A helical minibinder against PhoB from Thermosporothrix

A methionine on a target helix offers its flexible, greasy side chain at the centre of this binding site, with other nonpolar residues beside it and acids and amides around the rim. The target is the phosphate regulon response regulator PhoB from Thermosporothrix, possibly a single domain of it. All structures here are computed, and each verdict on binding is likewise a prediction rather than a measurement.

Target sequence: MTSIRQNEEGNPKQKTVLVIEDDTCNAEMLTLMLQQETPYSVISLTEDLEPTYLIRRVREIDPALLLLDYRLPRTTGLELYDRLQAIQELQHIPTIVITAGIERDQQEELEKRKIPLIYKPFEMDDFLRSIEEIIE

Starting binder, 83 residues: MDEEAKRKIRRIIYSALLNNLDKGIAEMVRDFLKAAKENGISLEEFAEAFIDIVELYKENNPDSEALDDFEEVRKELEKKIKQ

Predicted structure:
Amino acid sequence: MTSIRQNEEGNPKQKTVLVIEDDTCNAEMLTLMLQQETPYSVISLTEDLEPTYLIRRVREIDPALLLLDYRLPRTTGLELYDRLQAIQELQHIPTIVITAGIERDQQEELEKRKIPLIYKPFEMDDFLRSIEEIIE
Amino acid sequence: MDEEAKRKIRRIIYSALLNNLDKGIAEMVRDFLKAAKENGISLEEFAEAFIDIVELYKENNPDSEALDDFEEVRKELEKKIKQ
């Protein structure tokens, strides 16, 4: 009598990148690029960007990586990150902040938290490598 | 052309698109011409890759407001090729 155990490793959960960006066209193009150039699932949030709602969606999605615009309509990427970090179950989620520009004091606050900051425009190969290194 | 060269061109187009989505059509075309020149890509190759990416974008985002702008960019690139 031979017993062969099937495990659920044969159907691995696809890792998800969550994009929080209020500019719909930017979010759509970033989503397309990530879908085409990486094996990851991509979810973008572009509307109703209230901080409490965003925290619930991050908890629900449990992404492998959070890509976060620094400037959001009701908050900043830094403020949102700090609120996520105040929740122990969400502290494991790596975050990259993407921006067209920020002030020096804002950059220093990201550096203190060791949050990677990517400026637009970014070199695509470097961007994709950074994502892969964090998720894999 | 091999697949690695095609991937390089595609990634340059994605980078150029992500950098220029907020700019006017003339500025976007100028930056695309600059990116093609800086990377040694013929304008014909650049325009072809741009069109392919925009078609895929349209399949995923058929109601996007950006589609009209992308069509105008396509037309301007074709004008530059014919000059």

That methionine, target M29, is surrounded by binder Y14, L17, L18, L21, Y57 and F70. The binder's first helix also reaches the target's P121–F122 loop and the acids E37 and D125, while its third helix lies against target E28, L32 and Q36. Swaps always name binder residues. Each candidate is made from the current lead, initially the starting design, and compared with it.

The first candidate combines R11E, L17V and N60V, and predicted binding is much weaker. Binder R11 forms salt bridges with target E37 and D125; glutamate puts a negative charge beside both, so repulsion is a likely contributor. V17 still touches target M29, and V60 has no steady partner.

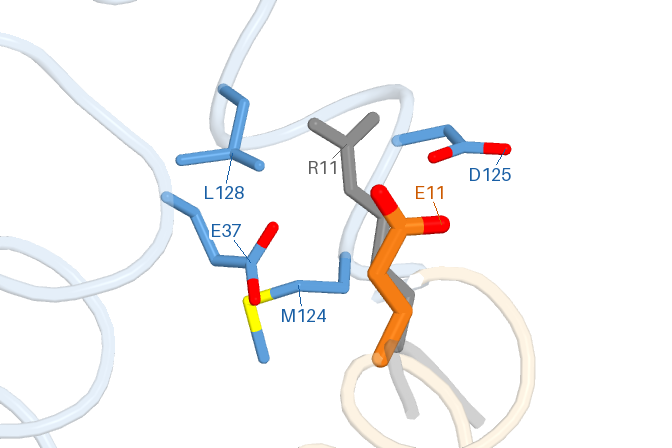
R11E near target E37, M124, D125 and L128, with the old side chain gray, the new one orange and target residues blue. Throughout, dashed lines are the polar contacts of just the one model drawn; the discussion ignores those that don't recur across predictions.

With L17F, D22S and Y57W, the design is expected to be a much weaker binder. F17 and W57 keep their predecessors' contacts, including the hydrogen bond from position 57 to target E28, and S22 has none. Binder L21 loses target M29 and A66 loses C25, suggesting that the larger rings displace neighbours.

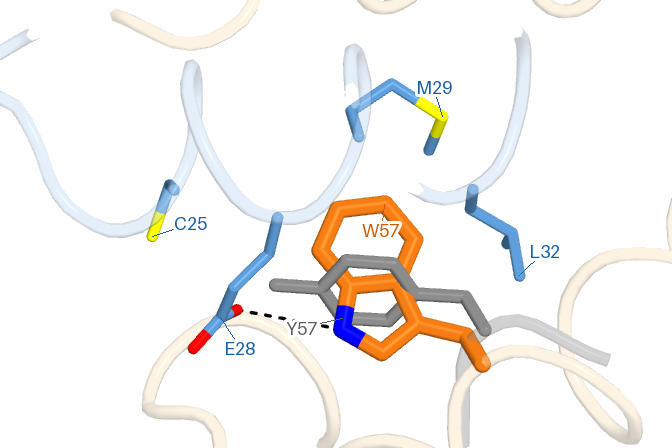
Y57W with target C25, E28, M29 and L32.

L17F, L56F and F70Y together also leave predicted binding much weaker. Each new ring meets the same target residues as before: M29 for positions 17 and 70, L32 and Q36 for 56. Binder S15, however, loses its hydrogen bond to the target's F122 backbone, and L21 loses M29. Crowding is a plausible cause.

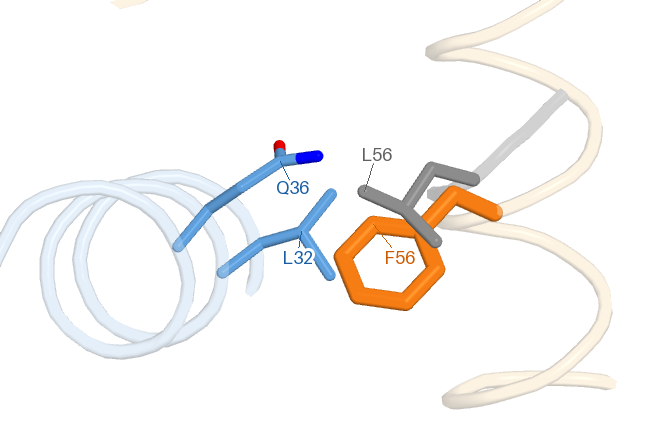
L56F with target L32 and Q36.

For R10L, Y14R and S15T, predicted binding is far weaker. No reliable bound arrangement emerges, so new contacts cannot be read. The swaps remove a salt bridge to target E37, put a charge where binder Y14 covers target M29, L32 and M33, and add a branch beside F122.

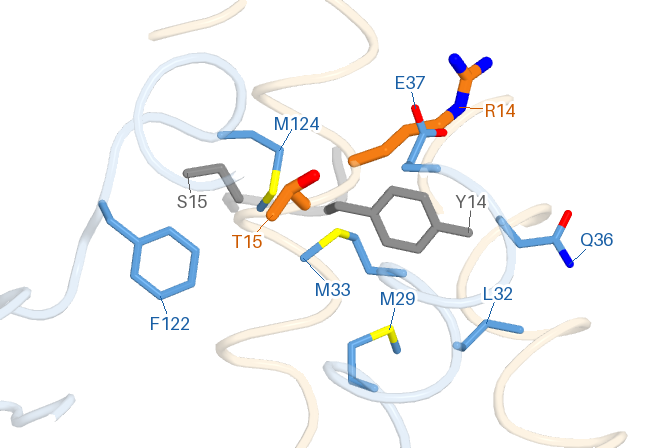
Y14R and S15T, laid onto the earlier design's pose, with target M29, L32, M33, E37 and F122.

The candidate with R10Y, R11M and L21H is expected to be a weaker binder. Both arginine positions lose their salt bridges, although M11 lies against target M33, E37 and M124, and binder R7 takes over the acids, perhaps softening the loss. H21 hydrogen-bonds to target D23 and N26 but gives up M29.

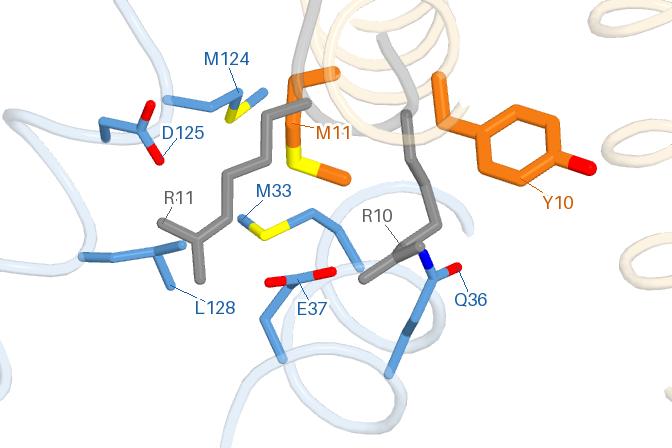
R11M and R10Y with target Q36, E37, M124 and D125.

L18F, N19M and L56Q make predicted binding much weaker. F18 keeps target L30 and F122 but loses M29, suggesting that a flat ring fits less well than leucine. M19 stays on target P121 and Q56 gains a hydrogen bond to Q36, while binder S15 loses both F122 and M124.

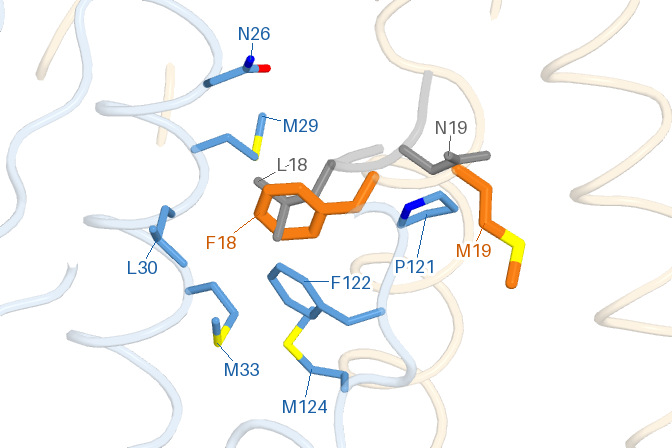
L18F and N19M with target M29, L30, P121 and F122.

A much weaker binder is expected from N19F, D22T and I53L. Position 19 moves from target P121 to F122, while T22 and L53 contribute little direct contact. Binder S15 again loses its partners and L21 loses target M29, so the ring may unsettle this end of the helix.

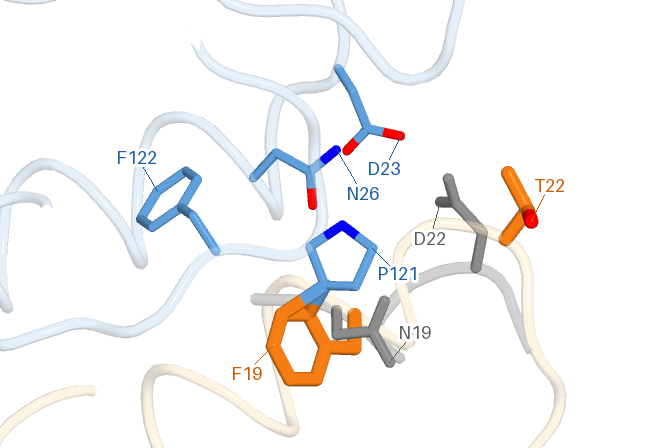
N19F and D22T with target D23, N26, P121 and F122.

Under Y14N, S15I and Y57V, predicted binding is far weaker, and the placement of the binder is uncertain. Both tyrosines that cover target M29 and L32 give way to smaller residues, which probably strips away much nonpolar contact. Isoleucine also replaces the serine that bonds to the target's F122 backbone.

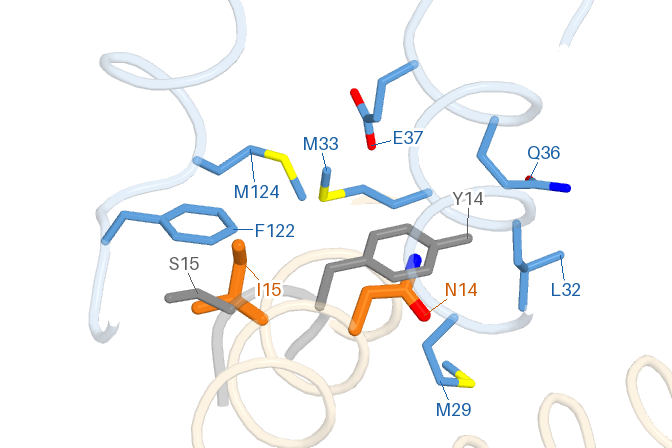
Y14N and S15I with target M29, L32, M33, F122 and M124.

Next come S15L, L17N and Y57F, for which predicted binding is weaker. L15 trades the backbone hydrogen bond for nonpolar contact with target F122, and N17 sets a polar group against M29. F57 keeps the ring's contacts but has no hydroxyl for target E28. Binder R10 also loses its salt bridge.

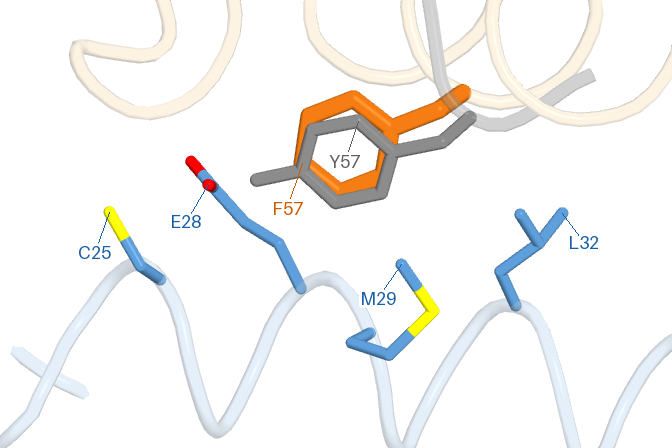
Y57F with target C25, E28, M29 and L32.

The candidate with Y14F, S15G and N60Q is expected to be a stronger binder. F14 keeps target M29, L32, M33 and E37 and adds Q36. G15 cannot make serine's side-chain bond to the F122 backbone, but binder N19 now supplies one, possibly because glycine leaves room. Whereas N60 only grazes target L32, the longer Q60 hydrogen-bonds to Q35. No swap can be credited alone, and all three pass into the current lead.

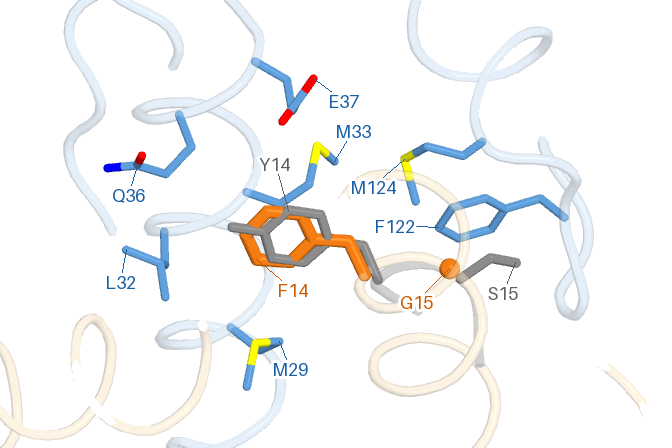
Y14F and S15G with target M29, L32, M33, Q36, F122 and M124.

On this new background, L18W, Y57S and N61H give much weaker predicted binding. W18 reaches target N26 and K120 but loses M33, and H61 stays against E28. S57 gives up the tyrosine's hold on E28 and M29, probably leaving a gap, and binder Q60 loses its bond to Q35.

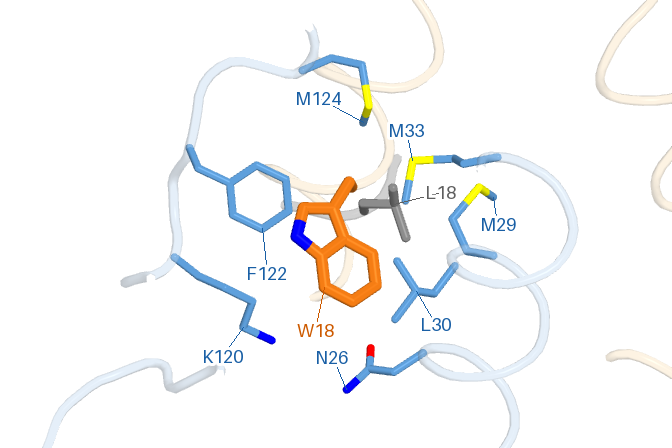
L18W with target N26, M29, L30, M33, K120 and F122.

Predicted binding is much weaker with F14W, S64D and F70L. W14 adds contact with target M124 and a hydrogen bond to E37. However, D64 places a negative charge near target E28, and L70 scarcely reaches M29. These costs may outweigh the added contacts, though the tryptophan is not tested separately.

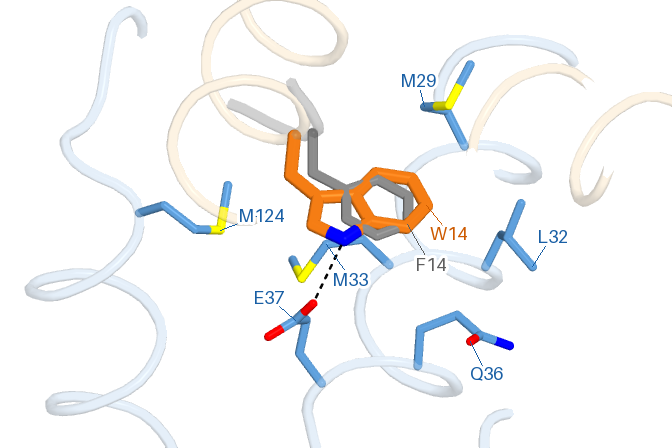
F14W with target M29, M33, E37 and M124.

R10K, R11K and I13V yield stronger predicted binding. K10 exchanges a salt bridge with target E37 for a hydrogen bond to Q36. K11 also leaves E37 but keeps the D125 salt bridge and lies against M124 and L128, while V13 has no steady target contact. The contacts do not explain the gain. This candidate becomes the current lead.

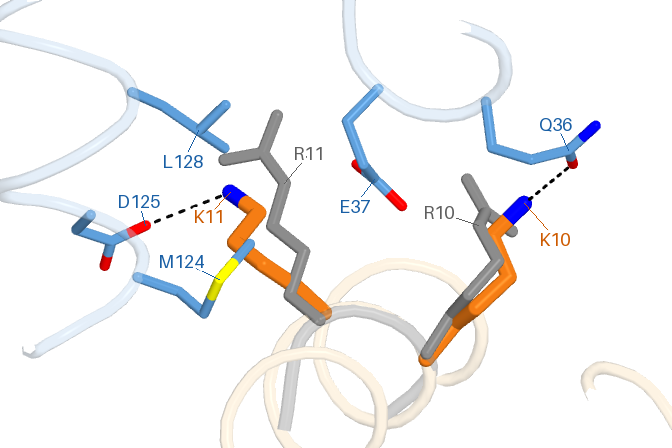
R11K and R10K with target Q36, E37, M124, D125 and L128.

Adding N19E, L21H and Q60K produces what is expected to be a much weaker binder. E19 loses the bond to the target's F122 backbone, and H21 again gains polar bonds to D23 and N26 while losing M29. K60 abandons target Q35 for a salt bridge with E28. The new polar pairings apparently do not compensate.

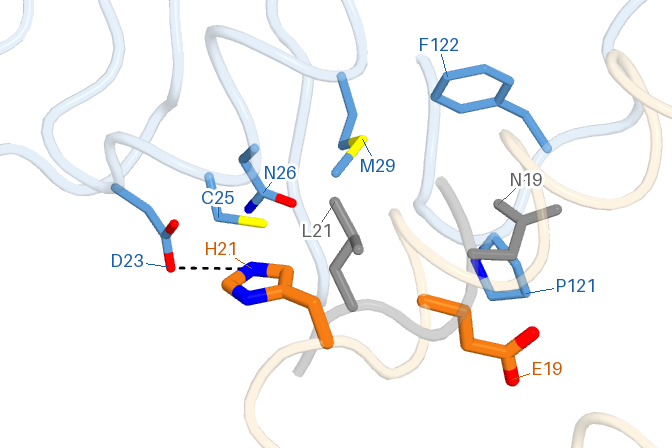
L21H and N19E with target D23, N26, M29, P121 and F122.

With L21A, L56F and F70W, predicted binding is much weaker. The short A21 keeps target N26 but loses C25 and M29. W70 extends from M29 to C25, and F56 keeps L32 and Q36. Binder N19 and Q60 both lose their hydrogen bonds, which suggests a wider shift in fit.

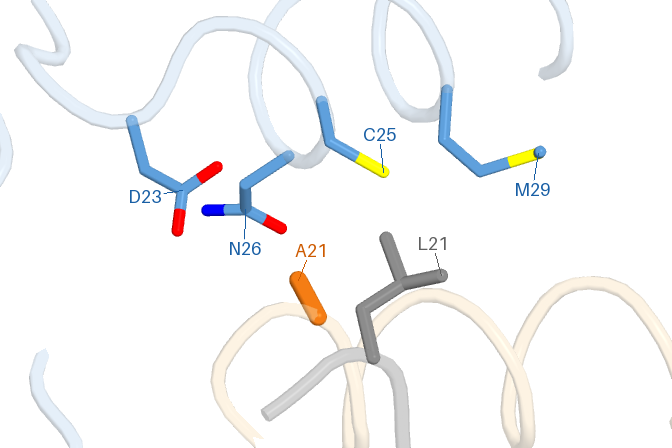
L21A with target D23, C25, N26 and M29.

The combination of I53F, Y57F and Q60N is expected to be a much weaker binder. F53 adds target L32 to its M29 contact, but F57 loses M29 and the hydrogen bond to E28, and the shorter N60 no longer bonds to Q35. Binder F14 also loses M29, perhaps displaced by the new ring at 53.

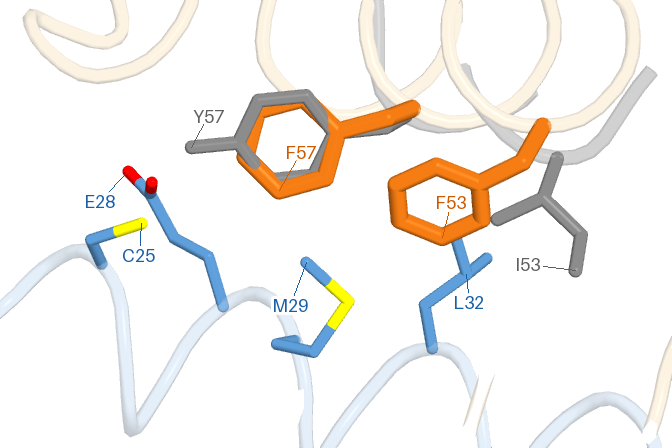
Y57F and I53F with target C25, E28, M29 and L32.

The best design overall therefore carries R10K, R11K, I13V, Y14F, S15G and N60Q. Its predicted binding is much stronger than that of the starting design, and its interface is modelled with confidence.

Final binder: MDEEAKRKIKKIVFGALLNNLDKGIAEMVRDFLKAAKENGISLEEFAEAFIDIVELYKEQNPDSEALDDFEEVRKELEKKIKQ

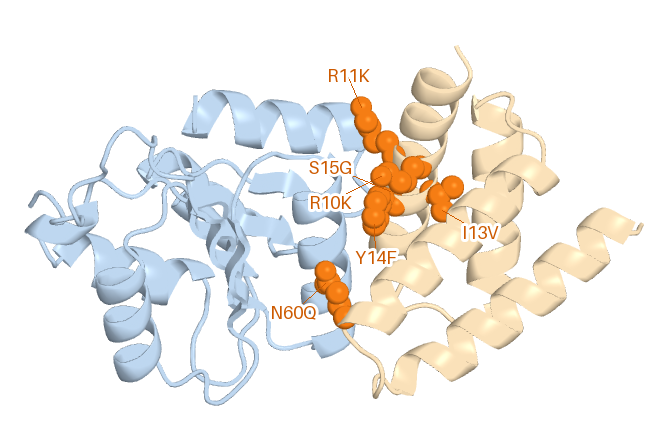
The final complex, with the target pale blue, the binder pale orange and side chains that differ from the start as orange spheres.

Since swaps always come in groups, the preferences at single positions remain inferences. The predictions favor a closely fitted nonpolar shell around target M29: phenylalanine at binder 14 and 70, leucine at 17, 18 and 21, and isoleucine at 53, with L56 against target L32 and Q36. Binder 57 is best left as tyrosine, whose ring covers M29 while its hydroxyl can bond to E28.

At the rim, they favor glycine at binder 15, asparagine at 19 for the target's F122 backbone, and glutamine at 60 to reach Q35. Lysine suits 10, facing Q36, and 11, where its hydrocarbon stem lies on M124 and L128 and its charge meets D125. They disfavor acids at binder 11 and 64 beside the target's own acids, small or polar replacements in the shell around M29, and larger rings that add contacts but may displace their neighbours.